# Antibody variants against the Ras-associating domain of RIN2

The surface this antibody covers on the Ras-associating domain of human Ras and Rab interactor 2 (RIN2) is mostly beta strand, bordered by loops and a stretch of helix. It presents exposed backbone alongside aromatic, aliphatic and charged side chains.

Target sequence: FQNYLRVAFQEVNSGCTGKTLLVRPYITTEDVCQICAEKFKVGDPEEYSLFLFVDETWQQLAEDTYPQKIKAELHSRPQPHIFHFVYKRIKN

Starting Fv: VH: QVQLQESGAGLVKPSETLSLTCGVAGGSISKYDWSWIRQPPGKGLEWIGEILYLGLTDYNPSLKSRVTISVDTSKSQFSLKLSSVTAADTAVYYCARRATFDSDSIFFDYWGQGTLVTVSS VL: DIQMTQSPSILSASVGDRVTITCRASQSIGSGLAWYQQKPGKAPTLVIYDASTLQSGVPSRFSGTESGTEFTLTISSLQPDDFATYYCQQSLDTPFTFGQGTKLEIK

Predicted complex (target, then binder):
């Protein structure tokens, strides 16, 4: 219950569309990418991945990682962290 | 304690651009997500859009073609531009901060006091 | 867009009363709902987030519950400071949308 994952779909420029997904705690990055591809209606889902932006850096998340676990670890840090999960094209 | 203050012209002519600035005091602007929300007199609230800390913008589709939100970190300000205004854009405009203690549900823990912008010929 | 429908539009009550305000979402939003209080000439202030969690500094007489797509704000013993307009907001998807408001006024 209370299983949310906020994802920003990055469009071509600086625009995005944010959605909060209702997900199971053990959802994989691969599953999230599949949900995002359907929800944001992308025609070429193999060209997209889920990224994490935190500490002013980007990280592409491997398919066998767990976003809810990553989120829990970030929330457990002693200082405030703003982070974003971003569904966007894998550049180049 | 974070304090937000809207400023800008209170009267705008139809077809022109509404321009507002939100000053941010008592906290950093560069590590947070910021929104604009408006309220027509005697009516409910409408979310206009936001600018995320990483620089991405998300705009209400009903306004998207006319809205620009930007940040000036050196002045600790973020701004709203709404082009081609009509009388329907008359409202109290609020700037707001997206809450930091919940990353999945989006709500606003700090609001400016609001500024009335009237669109009138 | 997710539509939020509040009821009643106006609620008259006396100090000490138990009052309930209802908000219904047009689709499932889980617990993604916030309640705001707004006094005349002032900005909204956050009362409840995640449907039932009280914002820091909010008196315990305020509570929120959910059942399916229906959400309630309850004030268990109304105080003079509580007369205001209340708005719900779905916090799940953009555009974030608000209910039309419930004005709680003195009887």
């Amino acid at each position: 219950f209370q299983n949310y994952l906020r994802v920003a779909f990055q469009e071509v420029n600086s625009g995005c569309t944010g959605k909060t997904l209702l997900v199971r705690p053990y959802i994989t990055t691969e599953d999230v990418c599949q949900i995002c591809a359907e929800k944001f209606k992308v025609g070429d889902p193999e060209e997209y991945s889920l990224f994490l932006f935190v500490d002013e850096t980007w990280q592409q998340l491997a398919e066998d990682t767990y976003p809810q676990k990553i989120k829990a670890e970030l929330h457990s840090r002693p200082q405030p962290h703003i982070f974003h999960f971003v569904y966007k094209r894998i550049k180049n | 304690q974070v304090q937000l203050q809207e400023s800008g012209a209170g009267l705008v002519k139809p077809s022109e651009t509404l321009s507002l600035t939100c000053g941010v005091a008592g906290g950093s602007i560069s590590k947070y997500d910021w929104s604009w929300i408006r309220q027509p007199p005697g009516k409910g609230l409408e979310w206009i859009g936001e600018i995320l800390y990483l620089g991405l913008t998300d705009y209400n589709p009903s306004l998207k073609s006319r809205v620009t939100i930007s940040v000036d970190t050196s002045k600790s300000q973020f701004s709203l531009k709404l082009s081609s205004v009509t009388a329907a854009d008359t409202a109290v405009y609020y700037c707001a901060r997206r809450a930091t203690f919940d990353s999945d549900s989006i709500f606003f823990d700090y609001w400016g006091q609001g500024t009335l912008v009237t669109v009138s010929s | 867009d997710i539509q939020m429908t509040q009821s009643p539009s106006i609620l008259s009550a006396s100090v000490g009363d138990r009052v309930t305000i209802t908000c219904r979402a047009s689709q499932s939003i889980g617990s993604g709902l916030a309640w705001y209080q707004q006094k005349p000439g002032k900005a909204p202030t956050l009362v409840i987030y995640d449907a039932s969690t009280l914002q820091s500094g909010v008196p315990s007489r305020f509570s929120g519950t959910e059942s399916g797509t229906e959400f309630t704000l309850t004030i268990s013993s109304l105080q003079p400071d509580d007369f205001a307009t209340y708005y719900c907001q779905q916090s799940l998807d953009t555009p974030f949308t608000f209910g039309q408001g419930t004005k709680l006024e003195i009887k």

Residues are numbered sequentially along each chain, without an antibody numbering scheme. The structures and binding effects described here may be plausible, but all are computed and none is measured. Each mutant is made from, and compared with, the incumbent, meaning the best design so far.

## 1. Heavy-chain S103Y

S103Y brings a predicted gain and becomes the incumbent. Serine at this CDR-H3 position touches target Phe83, while tyrosine keeps that contact and also reaches Lys71 on the target helix. The larger ring probably bridges loop and helix, covering surface that serine leaves open.

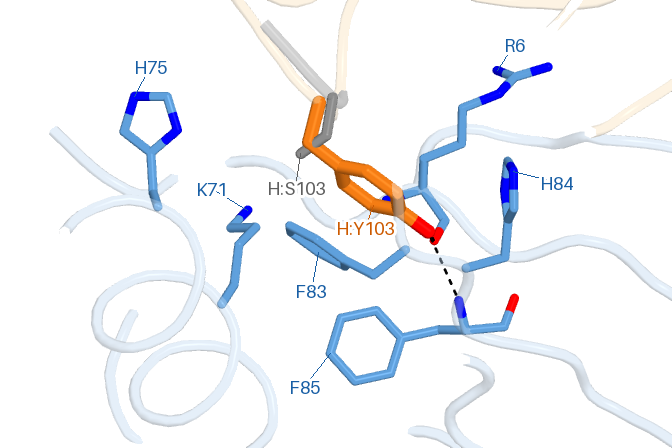
Heavy-chain S103Y, with the old side chain gray, the new one orange, and target residues including Lys71 and Phe83 blue. Only one of the repeated predictions is pictured each time, with dashes for its possible hydrogen bonds; only those that persist from model to model count as bonds in the text.

## 2. Heavy-chain L52Y + L56Y + Y103H

This combination gives a large predicted loss. In the incumbent, heavy-chain Leu52 rests on target His84, Leu56 on Gln10, Ser14 and Cys16, and Tyr103 on Lys71 and Phe83. The mutant cannot be placed reliably, so its contacts are unknown. Two tyrosines may crowd CDR-H2, but no single change can be blamed.

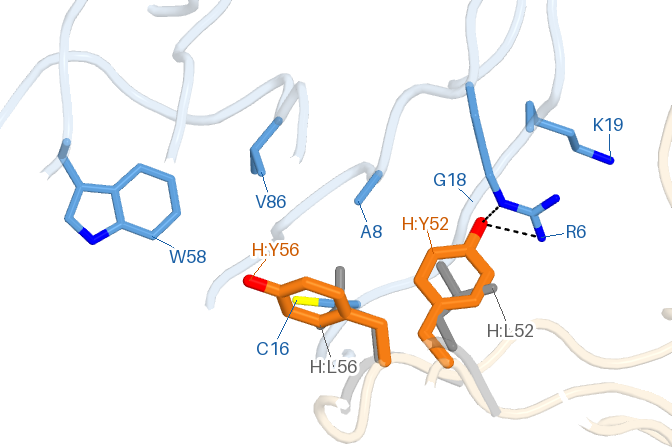
Heavy-chain L52Y + L56Y near target Cys16, Trp58 and Val86, with the old binder superimposed on the new pose.

## 3. Heavy-chain D33H + F101H

A large predicted loss follows from this pair. Heavy-chain Asp33 in CDR-H1 touches target Ile82 and hydrogen-bonds to His84, whereas Phe101 in CDR-H3 has no steady partner. The mutant's placement is uncertain. A bulkier histidine at position 33 may fit poorly, though that change is not isolated.

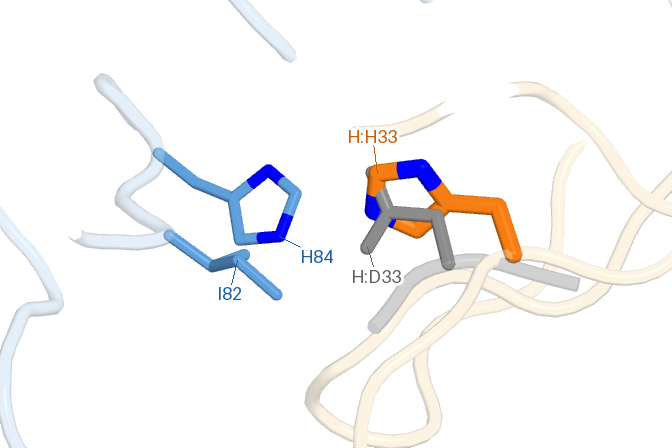
Heavy-chain D33H beside target Ile82 and His84.

## 4. Heavy-chain D33Q + L52Q + I106E

The prediction for these changes is a large loss, with no dependable model of the complex. They replace heavy-chain Asp33 and Leu52, both against target His84, and Ile106, against Arg6. Glutamate could in principle pair with that arginine, but any such benefit fails to rescue the combination.

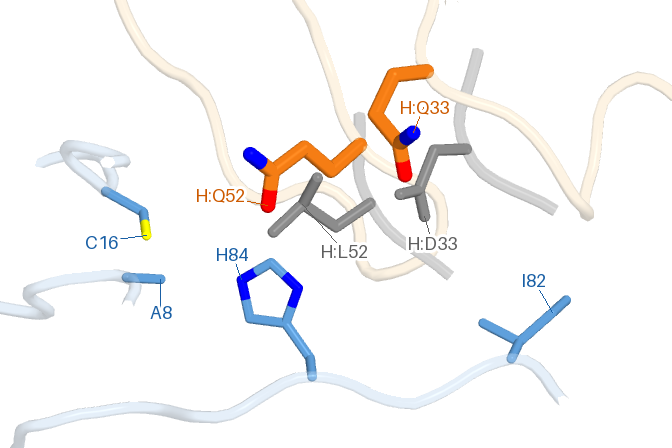
Heavy-chain D33Q + L52Q near target Cys16, Ile82 and His84.

## 5. Heavy-chain Y53Q + D58F + I106V

Predicted binding is about level, so the incumbent stays. Heavy-chain Gln53 keeps tyrosine's contacts with target Phe53 and Ile82, while its hydrogen bond moves from the backbone of Glu56 to that of Ile82. Heavy-chain Phe58 trades aspartate's bond to target Gly18 for wider packing that includes Ala8, and Val106 still meets Arg6. These exchanges may offset one another.

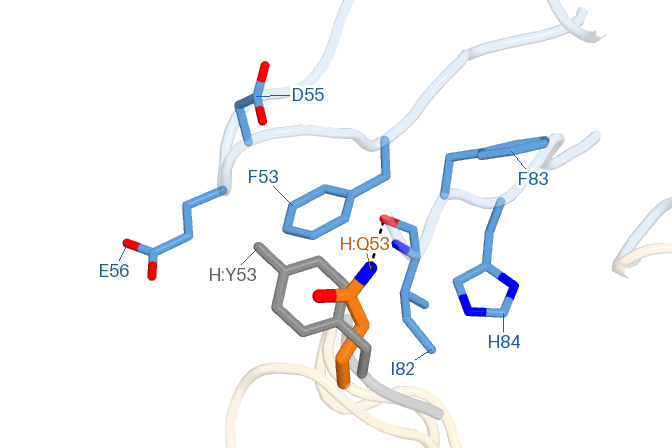
Heavy-chain Y53Q among target Phe53, Glu56 and Ile82.

## 6. Heavy-chain D104A

D104A makes little predicted difference and is not kept. Aspartate forms a salt bridge with target Lys71 and hydrogen bonds with Arg6 and Thr20, whereas alanine simply lies against Phe1 and Tyr4. The polar contacts apparently offer little net advantage, perhaps because forming them costs the aspartate its water.

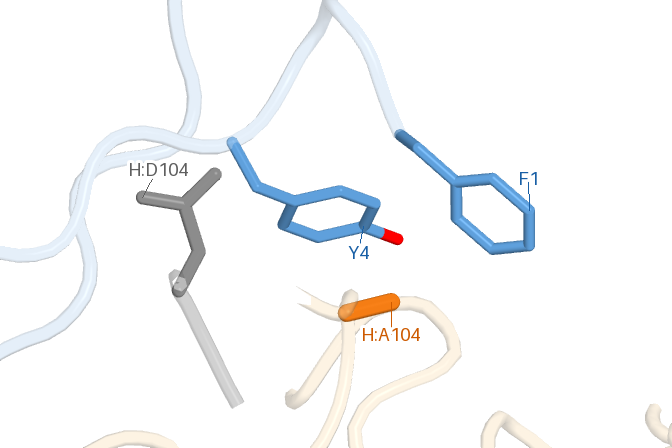
Heavy-chain D104A near target Phe1 and Tyr4, with the old binder overlaid on the new pose.

## 7. Heavy-chain L56I + Y103S

Together these produce a large predicted loss. Returning to serine gives up the packing against target Lys71 and Phe83. Isoleucine reaches target Val86 but loses leucine's contact with Ser14, as does its neighbour, heavy-chain Thr57. Mutant 1 suggests that the missing tyrosine accounts for part of the loss.

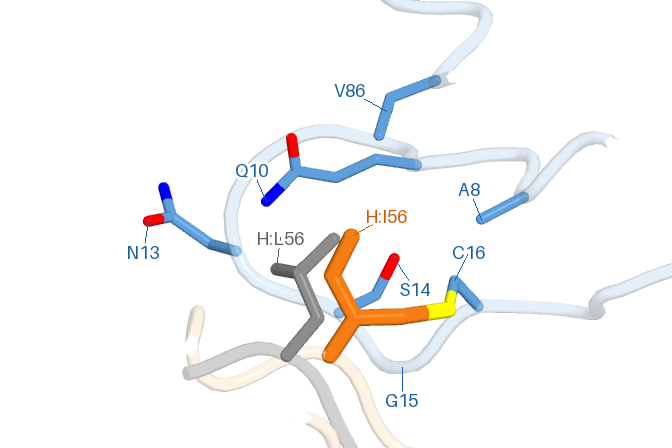
Heavy-chain L56I with target Gln10, Ser14, Cys16 and Val86.

## 8. Heavy-chain D33S + Y53N

This pair is predicted to be neutral, and the incumbent stands. Heavy-chain Ser33 only grazes target His84, losing aspartate's hydrogen bond. Asn53 gives up tyrosine's contact with target Phe53 but bonds to His84 itself, which may compensate.

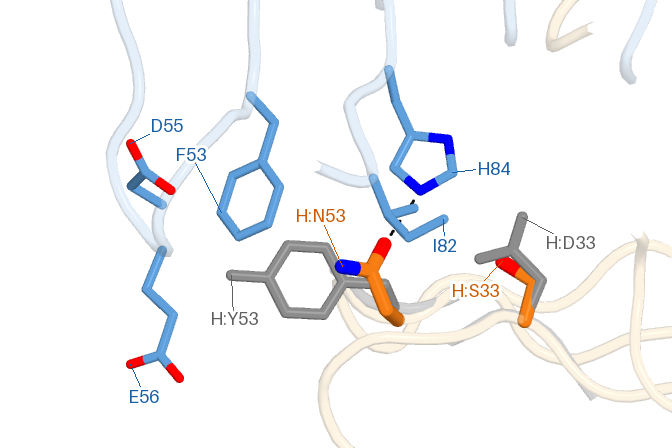
Heavy-chain D33S + Y53N near target Phe53, Ile82 and His84.

## 9. Heavy-chain Y53Q + D102P + light-chain G32F

The result is a predicted gain, and all three changes carry forward. Light-chain Phe32 in CDR-L1 lies against target Tyr4 and Thr20, where glycine has no steady contact. Heavy-chain Gln53 retains packing with target Phe53 and Ile82, and position 102 has no regular partner before or after. The added aromatic surface is the likeliest explanation, although proline could also help by stiffening CDR-H3.

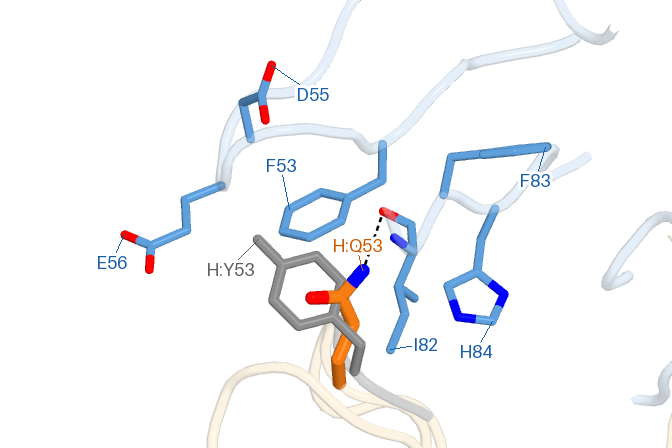
Heavy-chain Y53Q against target Phe53 and Ile82.

## 10. Heavy-chain D104G + light-chain L92K

Neither gain nor loss is predicted, and the changes are dropped. Glycine gives up the salt bridge to target Lys71 and bonds through its backbone to His75. Light-chain Lys92 preserves leucine's backbone hydrogen bonds to target Arg6 and Thr20, suggesting that this CDR-L3 position works mainly through its main chain.

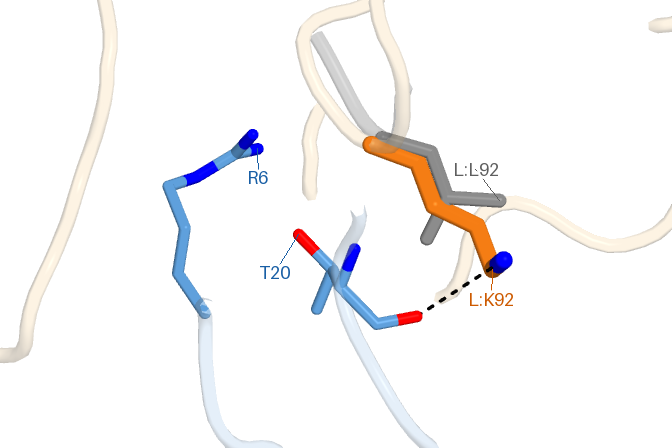
Light-chain L92K beside target Arg6 and Thr20.

## 11. Heavy-chain Y32W + I106Q

This mutant roughly ties the incumbent in predicted binding and does not replace it. Tryptophan takes over tyrosine's contact with target Ile82, and glutamine lies against Arg6 as isoleucine does. Both positions seem to accept a different side chain with the same partner.

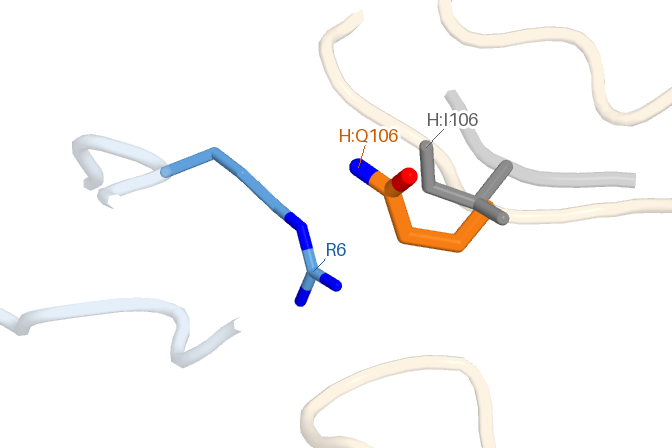
Heavy-chain I106Q beside target Arg6.

## 12. Light-chain F32G + S91V + L92K

These changes bring a predicted loss. Glycine removes the ring from target Tyr4 and Thr20, Val91 loses serine's backbone bond to target Arg6, and Lys92 sits near the like charge of target Lys39. Since L92K is tolerated in mutant 10, suspicion falls more on the other two changes.

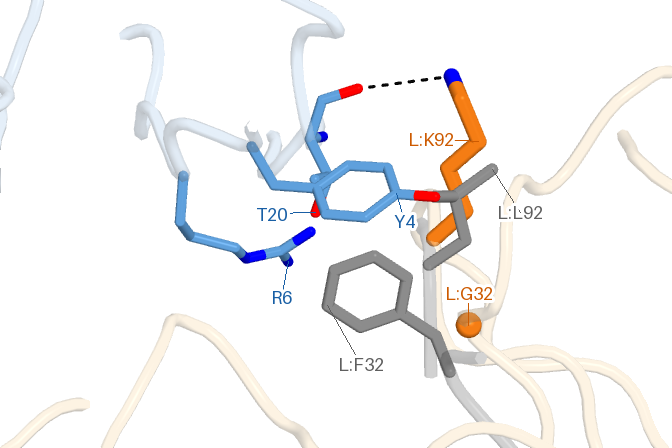
Light-chain F32G + L92K near target Tyr4, Arg6 and Thr20.

## 13. Heavy-chain L54S + I106V

A predicted gain makes this mutant the incumbent. Serine keeps leucine's contacts with target Phe53 and Trp58 but no longer touches His84. Valine stays against target Arg6, to which heavy-chain Asp104 adds a backbone hydrogen bond. Smaller side chains may let the loops settle better, but the contacts do not show which change matters.

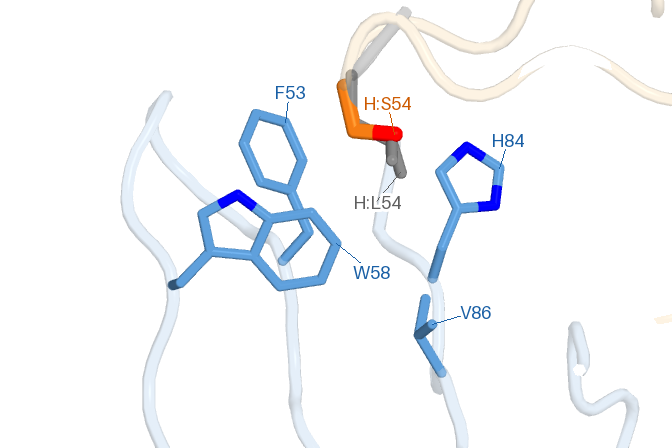
Heavy-chain L54S among target Phe53, Trp58, His84 and Val86.

## 14. Heavy-chain Q53Y + S54L + light-chain F32A

Here the predicted loss is large. The bigger heavy-chain residues keep their packing partners and both add target His84, while light-chain Ala32 merely brushes Tyr4 and loses Thr20. As in mutant 12, a loss accompanies removal of the light-chain ring, though undoing L54S may contribute too.

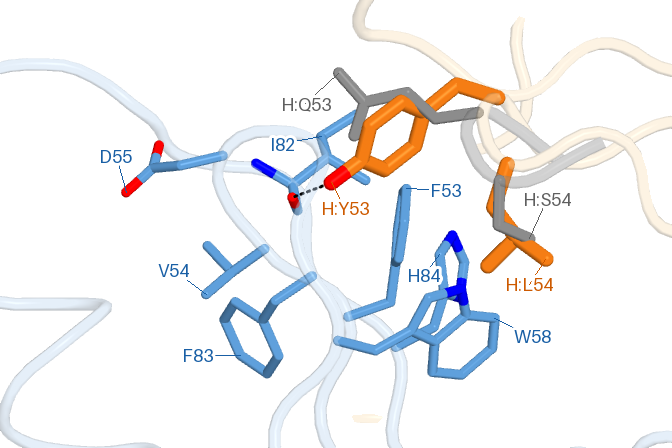
Heavy-chain Q53Y + S54L near target Phe53, Trp58, Ile82 and His84.

## 15. Heavy-chain S54L + Y103T + D104A

The three changes amount to a predicted loss. Threonine touches target Phe1 in place of tyrosine's His75 and Phe83, alanine loses the Lys71 salt bridge, and leucine regains His84. D104A alone is neutral in an earlier background, so the other two changes are likelier causes.

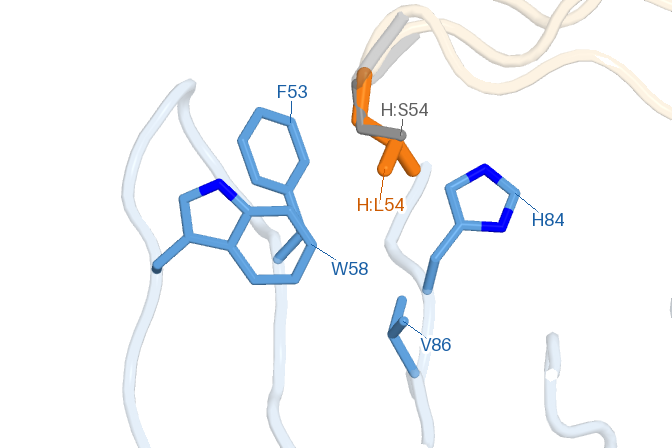
Heavy-chain S54L with target Phe53, Trp58 and His84.

## 16. Heavy-chain L56I

On its own, L56I gives a predicted loss. Isoleucine keeps target Gln10, Cys16, Trp58 and Val86 but leaves Ser14, and heavy-chain Thr57 loses its backbone pairing with that serine. Branching close to the backbone may fit this spot poorly. However, mutant 5 loses the same Ser14 contacts without penalty, so they are not a full explanation.

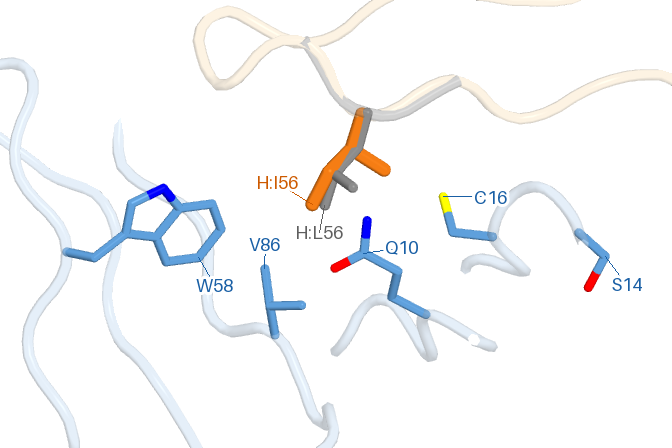
Heavy-chain L56I among target Gln10, Ser14, Cys16, Trp58 and Val86.

## 17. Heavy-chain G55S + T57S

A loss is predicted for this CDR-H2 pair. Position 55 skims target Ser14 either way. Heavy-chain Ser57 keeps the backbone pairing with target Ser14 and Cys16 but lacks threonine's side-chain bond to Ser14. That bond also disappears in neutral mutants, so altered loop geometry on replacing glycine may matter more.

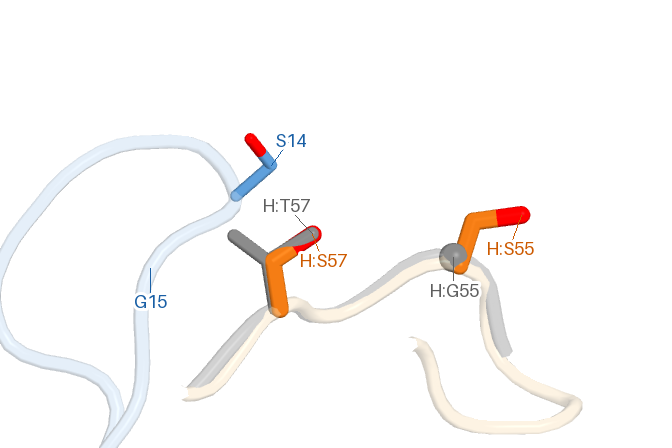
Heavy-chain G55S + T57S beside target Ser14 and Gly15.

## 18. Heavy-chain S54D + light-chain D93L + F96E

This combination suffers a large predicted loss. Light-chain Glu96 forms a salt bridge with target Arg6, which phenylalanine hardly reaches. However, light-chain Leu93 loses aspartate's bond to the target Thr20 backbone, and Thr94 loses its backbone pairing with Gly18. Heavy-chain Asp54 also puts a charge where serine meets target Phe53 and Trp58. Any of these could outweigh the new bridge.

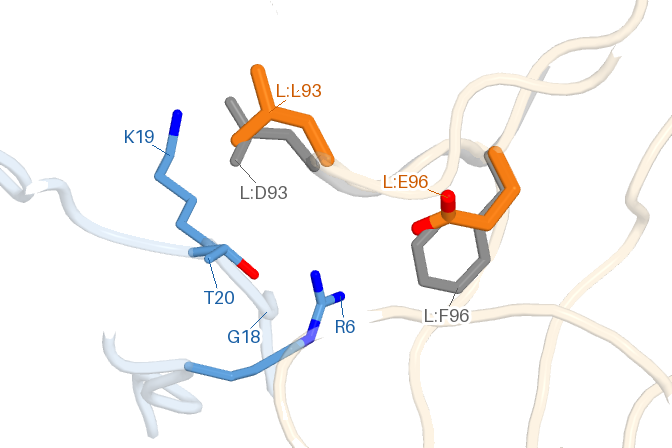
Light-chain D93L + F96E near target Arg6, Gly18, Lys19 and Thr20.

## 19. Heavy-chain D58F

D58F leaves predicted binding essentially unchanged and is not adopted. Phenylalanine keeps target Cys16 and Thr17 and adds Ala8, but cannot make aspartate's hydrogen bond to the Gly18 backbone. As in mutant 5, extra packing seems to balance the lost polar contact.

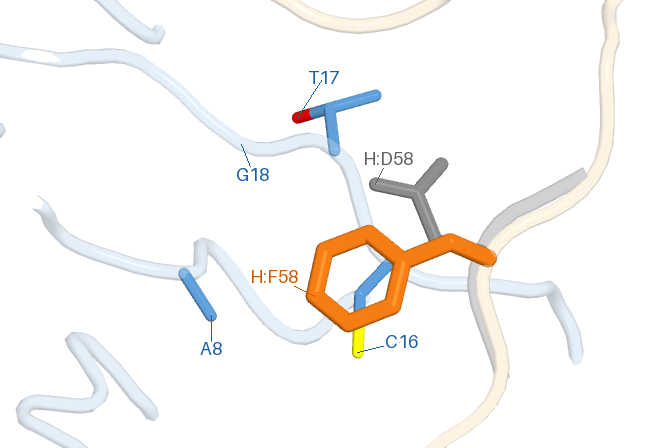
Heavy-chain D58F against target Ala8, Cys16, Thr17 and Gly18.

## The best design and what the target favors

Mutant 13 is the best overall, with a large predicted gain over the start. It carries heavy-chain Y53Q + L54S + D102P + S103Y + I106V and light-chain G32F.

Final Fv: VH: QVQLQESGAGLVKPSETLSLTCGVAGGSISKYDWSWIRQPPGKGLEWIGEILQSGLTDYNPSLKSRVTISVDTSKSQFSLKLSSVTAADTAVYYCARRATFPYDSVFFDYWGQGTLVTVSS VL: DIQMTQSPSILSASVGDRVTITCRASQSIGSFLAWYQQKPGKAPTLVIYDASTLQSGVPSRFSGTESGTEFTLTISSLQPDDFATYYCQQSLDTPFTFGQGTKLEIK

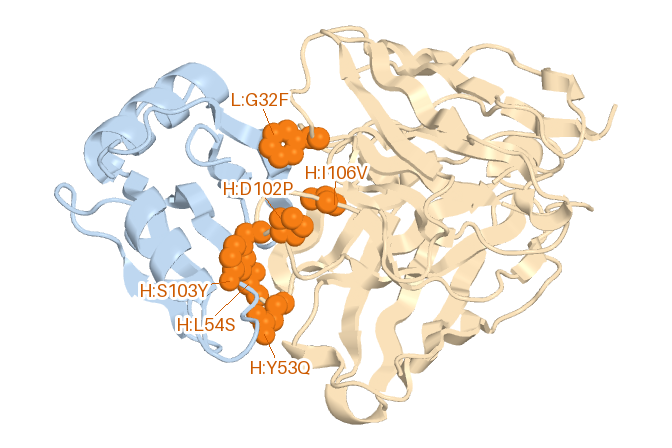
The whole final complex, with the target pale blue, the binder pale orange, and side chains that differ from the start as orange spheres.

The predictions favor a binder that hydrogen-bonds along the target's exposed backbone and adds aromatic packing nearby. Heavy-chain Thr57 pairs with target Ser14 and Cys16, while light-chain residues 91 to 94 engage Arg6 and Gly18 through Thr20. Tyrosine at heavy-chain 103, between target Phe83 and the helix, is the only gain traced to a single change. Phenylalanine at light-chain 32, against target Tyr4 and Thr20, has consistent support, but only from combinations.

In the heavy chain, the models prefer leucine to isoleucine at 56 and favor keeping Gly55 and Thr57. Small, uncharged Ser54 and Val106 are favored as a pair. There is more freedom at heavy-chain 32, 53, 58 and 104, where larger rings or a salt bridge bring no evident advantage.

The predictions argue against removing the rings at heavy-chain 103 and light-chain 32. With less certainty about individual causes, they also disfavor enlarging heavy-chain Asp33 or replacing Leu52 near target His84, and adding acidic residues at the expense of CDR-L3's hydrogen bonds to the target backbone.